The starting design is a 68-residue minibinder modelled against an acyl-CoA thioesterase from Pseudomonadota.

Target: MFELPVVVRAEHLDSFGHVNNIIYLQWMQDVAWAHSTVLGLDLAAYQKLDAAMVARHHELTYLSPCFTGDQLLLKTWITETDGFNLHRQYEFMRLTDEKKVFEASTHWVCIRLSTGRPVRMPPEFKKAYVVS

Starting binder: MKATSTVTVKKLGSEEKETHELTVLAKNNDIMKVLDRFEKFIIKLLNYYGKKFGEGFKFVQDNPFEYD

Predicted complex (target, then binder):
Amino acid sequence: MFELPVVVRAEHLDSFGHVNNIIYLQWMQDVAWAHSTVLGLDLAAYQKLDAAMVARHHELTYLSPCFTGDQLLLKTWITETDGFNLHRQYEFMRLTDEKKVFEASTHWVCIRLSTGRPVRMPPEFKKAYVVS
Amino acid sequence: MKATSTVTVKKLGSEEKETHELTVLAKNNDIMKVLDRFEKFIIKLLNYYGKKFGEGFKFVQDNPFEYD
Repeated sequence: MFELPVVVRAEHLDSFGHVNNIIYLQWMQDVAWAHSTVLGLDLAAYQKLDAAMVARHHELTYLSPCFTGDQLLLKTWITETDGFNLHRQYEFMRLTDEKKVFEASTHWVCIRLSTGRPVRMPPEFKKAYVVS
Repeated sequence: MKATSTVTVKKLGSEEKETHELTVLAKNNDIMKVLDRFEKFIIKLLNYYGKKFGEGFKFVQDNPFEYD
């Protein structure tokens, strides 16, 4: 499991005074990217290998609103992988009340960027993307 | 390449679902164009349903890829 703390800022809010639902997608990308980076996989590695992970399926559940000053802990972990597929889970927790405010899952497939077709993960991806 | 994104949205505790589709035709298997279009599609729907429901909803996007 990988964890990334975030503080809700005014720039995250929509016109209704809650965190904009699009920001949760950005946070999913941030925590997944931070997790990959700690495991030694960065943007240059993706470009060099002509490979990327693309989302075949997302499930997003918006449980409770968030407000400016909320301290969140973004959690992500890999639940399954088989050298082509990667399944990732997300939970966003508010620290003050330990309430789950958002949860998600993503099914990723490795593709070759030059062809757009599914391919087996390069060794660098397999080393980084391990079940936790 | 022909690719379709299907998005289903429901309010938690409700049995009612709303379903939306986007089909993208891209020359030369341009996967990056398809992914960009799918991302814009889900963002538009998140904005709409965020206003409609506020909180307590589930959003499912399914992006099977079809090759011609």

The binder's third strand pairs with a target strand through backbone hydrogen bonds running from target Arg56 to Tyr62. Its helix lies across target Ile22, Leu25, Val54 and Ile111, and its tail reaches target Gly116 and Arg117. All structures and binding changes here are computed, and none is confirmed by measurement. Each design mutates the parent sequence, meaning the best binder so far.

## Positions 31 and 46

Is binding gained or reduced with methionine in place of Ile31 and phenylalanine in place of Leu46? Ile31 rests on target Ile111 and Gly116, and Leu46 on target Leu25, Leu60 and Tyr62.

Reduced, the prediction says. Met31 keeps the same partners, while Phe46 meets target Asn21 and Leu25 but leaves Leu60 and Tyr62. The ring may fit poorly, though either mutation could be responsible.

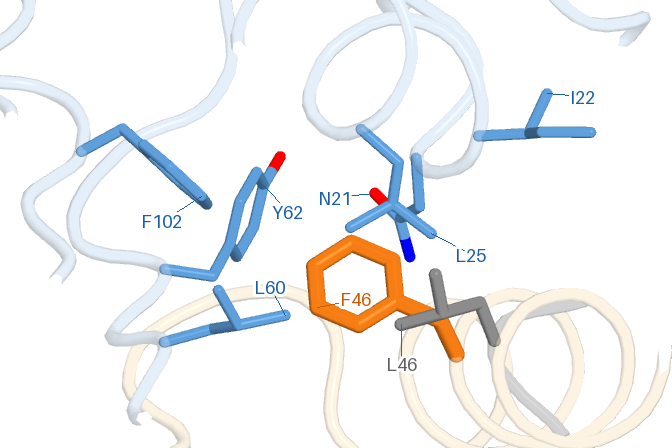
Phenylalanine (orange) in place of Leu46 (gray), with target residues (blue) including Asn21, Leu25, Leu60 and Tyr62. In every panel, a dashed line is a polar contact in that particular model; the text counts only contacts that most of the models share.

## Position 59

Should lysine in place of Phe59 be kept? Phe59 pairs backbones with target Leu60 and packs against it.

No; it is predicted to undermine binding severely. Lys59 preserves both contacts, so the likely cost is a charge in nonpolar surroundings.

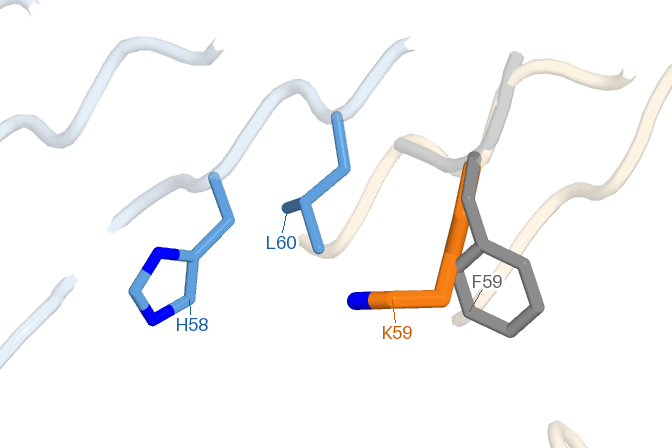
Lysine in place of Phe59, with target His58 and Leu60.

## Position 46

Would alanine in place of Leu46, which sits against target Leu25, Leu60 and Tyr62, tighten or loosen the grip?

Neither, in the model. Ala46 only grazes the target, and binder Phe59 now reaches target Tyr62, perhaps compensating.

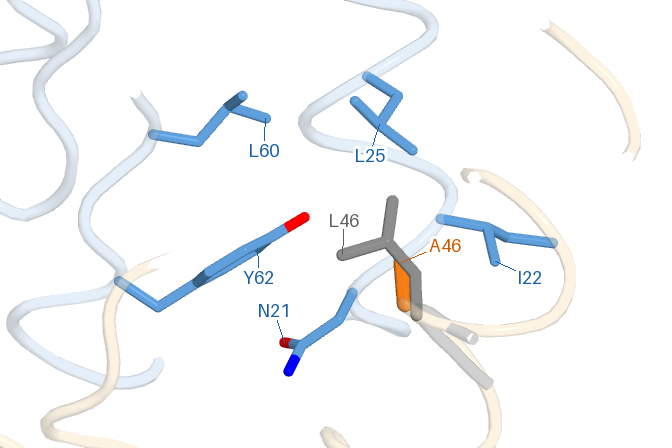
Alanine in place of Leu46, with target Leu25, Leu60 and Tyr62.

## Position 29

Were the binder to carry leucine in place of Asn29, a loop residue that brushes target Thr115, how would it fare?

It is predicted to match the parent sequence. Leu29 finds no lasting partner, and binder Leu46 slips off target Leu25. This loop position probably contributes little.

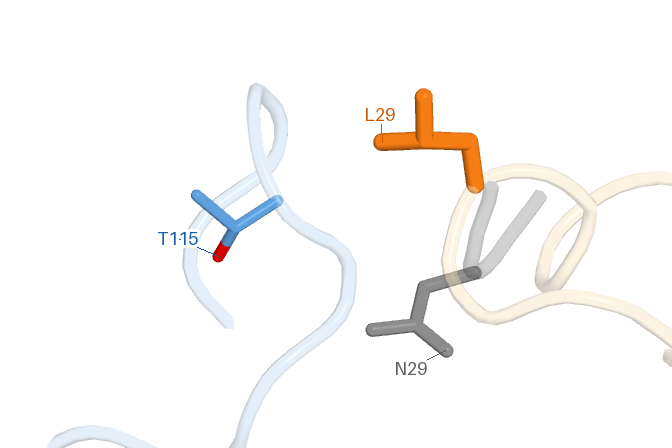
Leucine in place of Asn29, with target Thr115.

## Position 31

Does valine in place of Ile31, the helix residue on target Ile111 and Gly116, help or harm?

Neither, by the computation. Val31 holds the same contacts, so a shorter branched side chain seems sufficient.

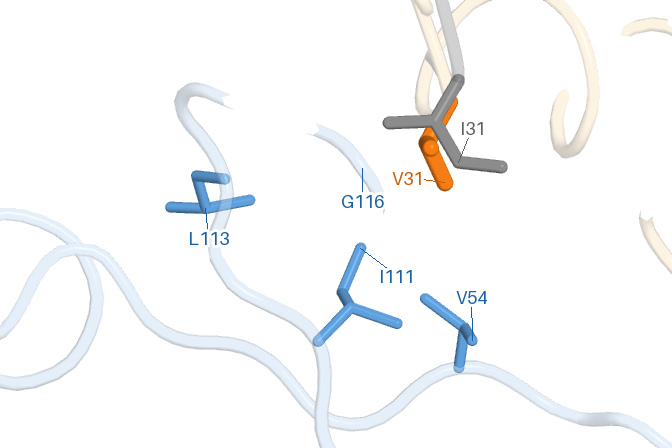
Valine in place of Ile31, with target Ile111 and Gly116.

## Position 60

Does threonine in place of Val60, which leans on target Glu59 from the paired strand, weaken binding?

No, predicted binding looks unaffected. Thr60 only skims target His57, His58 and Glu59, but its similar branched shape probably suits the strand equally well.

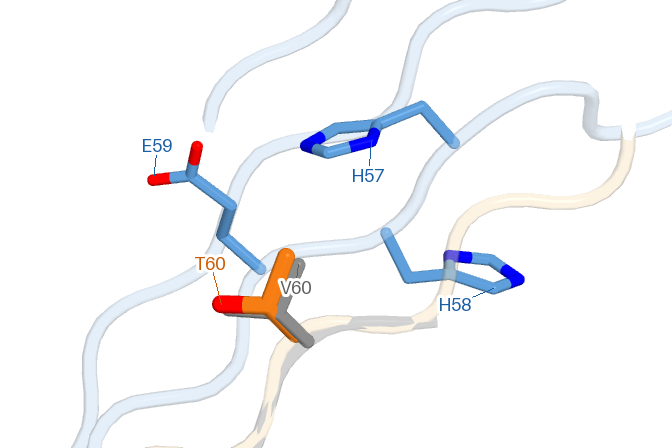
Threonine in place of Val60, with target His57, His58 and Glu59.

## Position 58

Is binding gained or reduced with arginine in place of Lys58, which packs against target Glu59 and forms a salt bridge with it?

Neither; computed binding is essentially unchanged. Arg58 loses the packing but keeps the salt bridge, suggesting that either positive side chain serves.

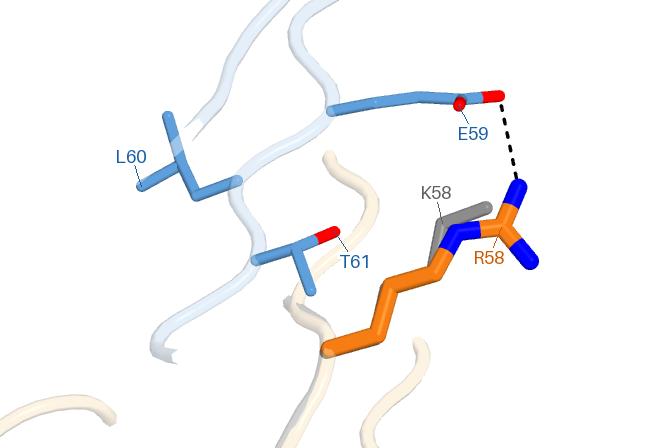
Arginine in place of Lys58, with target Glu59, Leu60 and Thr61.

## Position 32

Should isoleucine in place of Met32, a helix residue in faint contact with target Leu113, be adopted?

It is optional, since modelled binding holds steady, and the parent sequence stays. Ile32 makes no persistent target contact, and there was apparently little to lose.

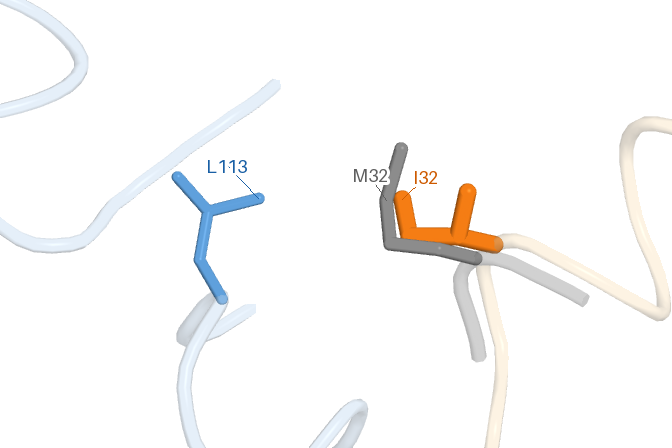
Isoleucine in place of Met32, with target Leu113.

## Position 62

Would asparagine in place of Asp62, which hydrogen-bonds to target His57 near the strand's end, tighten or loosen the grip?

Neither is expected. Asn62 retains the hydrogen bond, so the negative charge looks dispensable.

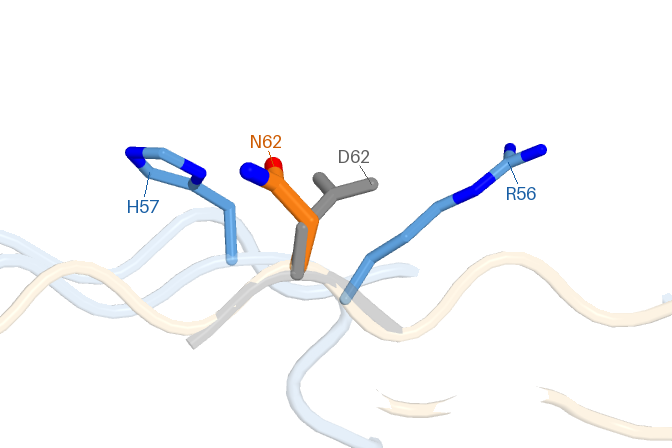
Asparagine in place of Asp62, with target Arg56 and His57.

## Position 59 again

Were the binder to carry leucine in place of Phe59, whose ring and backbone both meet target Leu60, how would it fare?

Better, by prediction, and this design becomes the parent sequence. Leu59 keeps the backbone pairing but no longer packs on target Leu60, so contacts do not explain the gain. Given the lysine result, the site may prefer a nonpolar side chain less bulky than phenylalanine.

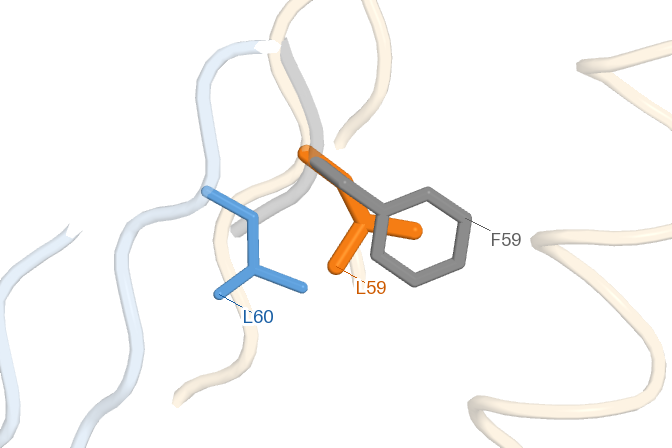
Leucine in place of Phe59, with target Leu60.

## Position 67

Does phenylalanine in place of Tyr67 help or harm? This tail residue hydrogen-bonds to the backbone of target Gly116 and lies against target Gly116, Arg117 and Pro118.

Neither, in the model. Phe67 gives up Gly116 but stays on Arg117 and Pro118, so the hydroxyl seems to add little.

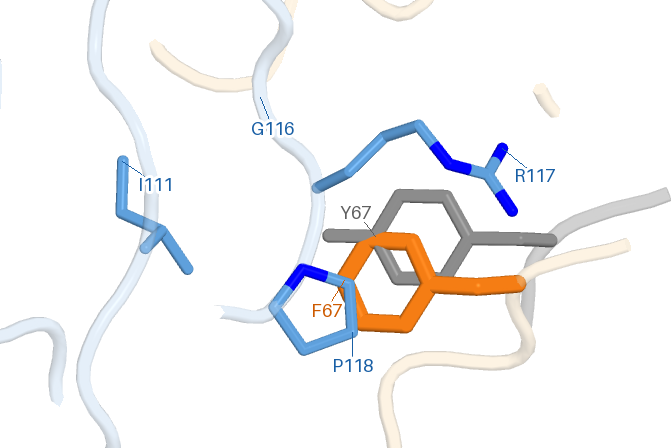
Phenylalanine in place of Tyr67, with target Gly116, Arg117 and Pro118.

## Position 62 again

Does histidine in place of Asp62 weaken binding? In the current parent sequence, Asp62 forms a salt bridge with target Arg56 as well as hydrogen-bonding to target His57.

No, predicted binding stays about level. His62 loses the salt bridge but keeps the hydrogen bond, again suggesting that charge matters little here.

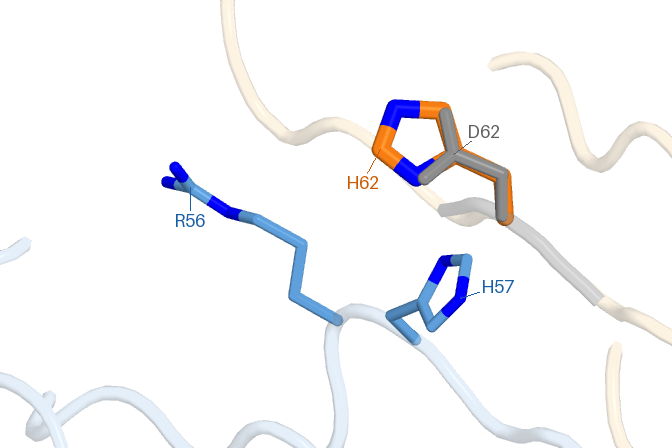
Histidine in place of Asp62, with target Arg56 and His57.

## Positions 58 and 61

Is binding gained or reduced with methionine in place of Lys58 and leucine in place of Gln61? Lys58 pairs its charge with target Glu59, while Gln61 packs and pairs backbones with target His58.

Sharply reduced, the computation says. Met58 loses the salt bridge and hardly meets the target. Leu61 keeps target His58, adding packing on target Leu60 and a hydrogen bond from its backbone to target His57. The lost charge pair is a plausible cause, but neither mutation is tested alone.

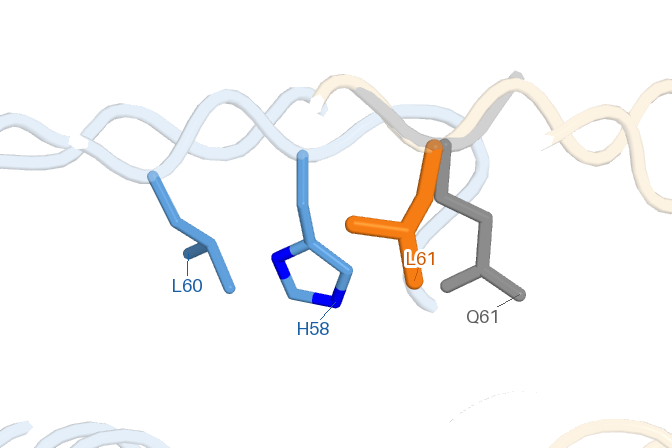
Leucine in place of Gln61, with target His58 and Leu60.

## Positions 35 and 55

Should glutamine in place of both Leu35 and Glu55 be adopted? Leu35, in the helix, touches target Val54, and Glu55, in the loop before the paired strand, touches target Pro65.

Yes; the pair is predicted to boost binding, making this design the parent sequence. Gln35 stays on target Val54. Gln55 hydrogen-bonds to target Asn21 and spreads over target Tyr62, Ser64 and Pro65. Binder Asn29, Ile31 and Met32 also settle onto target Thr115, Val54 and Leu113, respectively. The neutral amide at 55 may anchor the loop, though the mutations' effects cannot be separated.

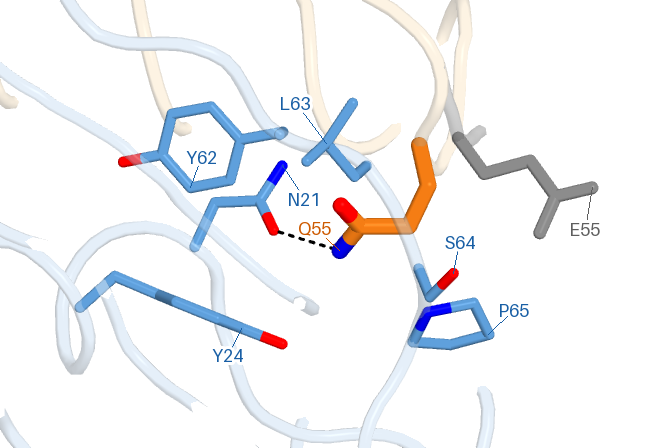
Glutamine in place of Glu55, with target Asn21, Tyr62, Ser64 and Pro65.

## Position 57

Would tyrosine in place of Phe57 tighten or loosen the grip? Phe57 packs on target Asn21 and Tyr62 and pairs backbones with the latter.

Neither, by prediction. Tyr57 keeps target Tyr62 and trades packing on target Asn21 for a hydrogen bond, apparently an even exchange.

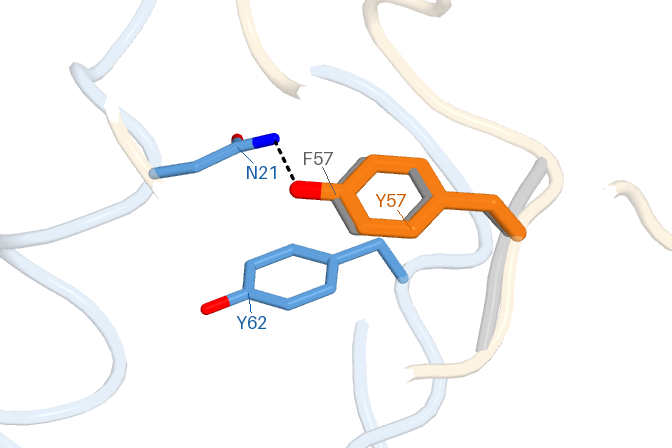
Tyrosine in place of Phe57, with target Asn21 and Tyr62.

## Positions 8 and 57

Were the binder to carry isoleucine in place of Thr8 along with tyrosine in place of Phe57, how would it fare? Thr8, in the first strand, has no regular target contact, while Phe57 meets target Asn21 and Tyr62.

It is expected to be on par with the parent sequence. Tyr57 behaves as before, and Ile8 also stays off the target, which probably explains why it adds nothing.

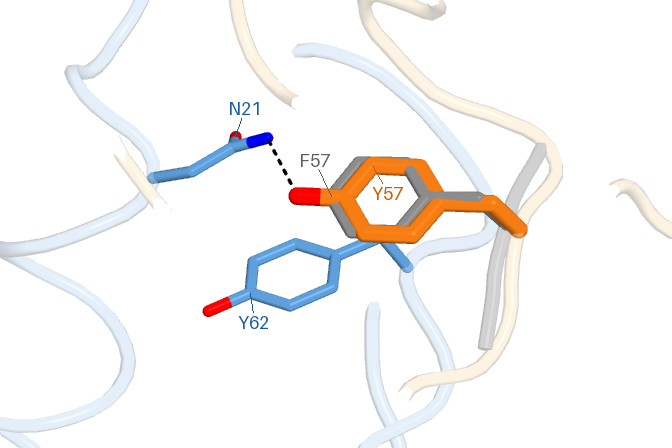
Tyrosine in place of Phe57, with target Asn21 and Tyr62.

## What the target wants

The best design carries glutamine in place of Leu35 and Glu55 and leucine in place of Phe59. It is predicted to bind far better than the start, with a confidently modelled interface.

Final binder: MKATSTVTVKKLGSEEKETHELTVLAKNNDIMKVQDRFEKFIIKLLNYYGKKFGQGFKLVQDNPFEYD

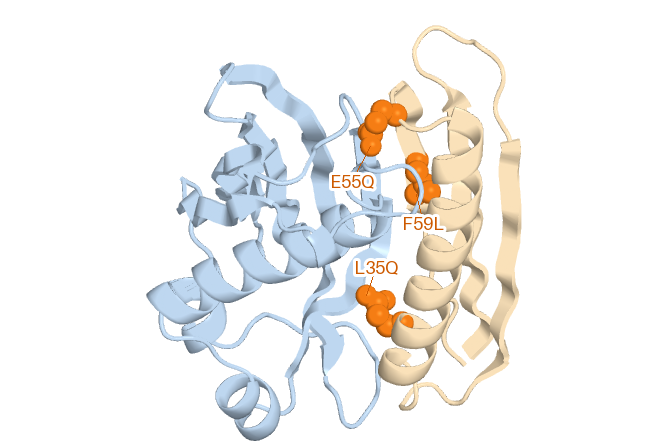
The final complex, with the target pale blue, the binder pale orange and side chains that differ from the start as orange spheres.

The predictions favor a binder whose residues 56 to 63 pair with the target's Arg56 to Tyr62 strand. Along it, they favor leucine at 59, lysine or arginine at 58 facing target Glu59, an aromatic ring at 57 against target Tyr62, and a hydrogen-bonding side chain at 62 for target His57. Glutamines at 35 and 55 are favored as a pair, on target Val54 and near target Asn21 respectively. Isoleucine or valine at 31 suits target Ile111, and either tyrosine or phenylalanine at 67 suits target Arg117 and Pro118. Positions 8, 29, 32 and 60 tolerate the mutations tried, and 46 tolerates alanine.

The predictions argue most strongly against lysine at 59 and against methionine at 58 combined with leucine at 61. They also disfavor methionine at 31 combined with phenylalanine at 46.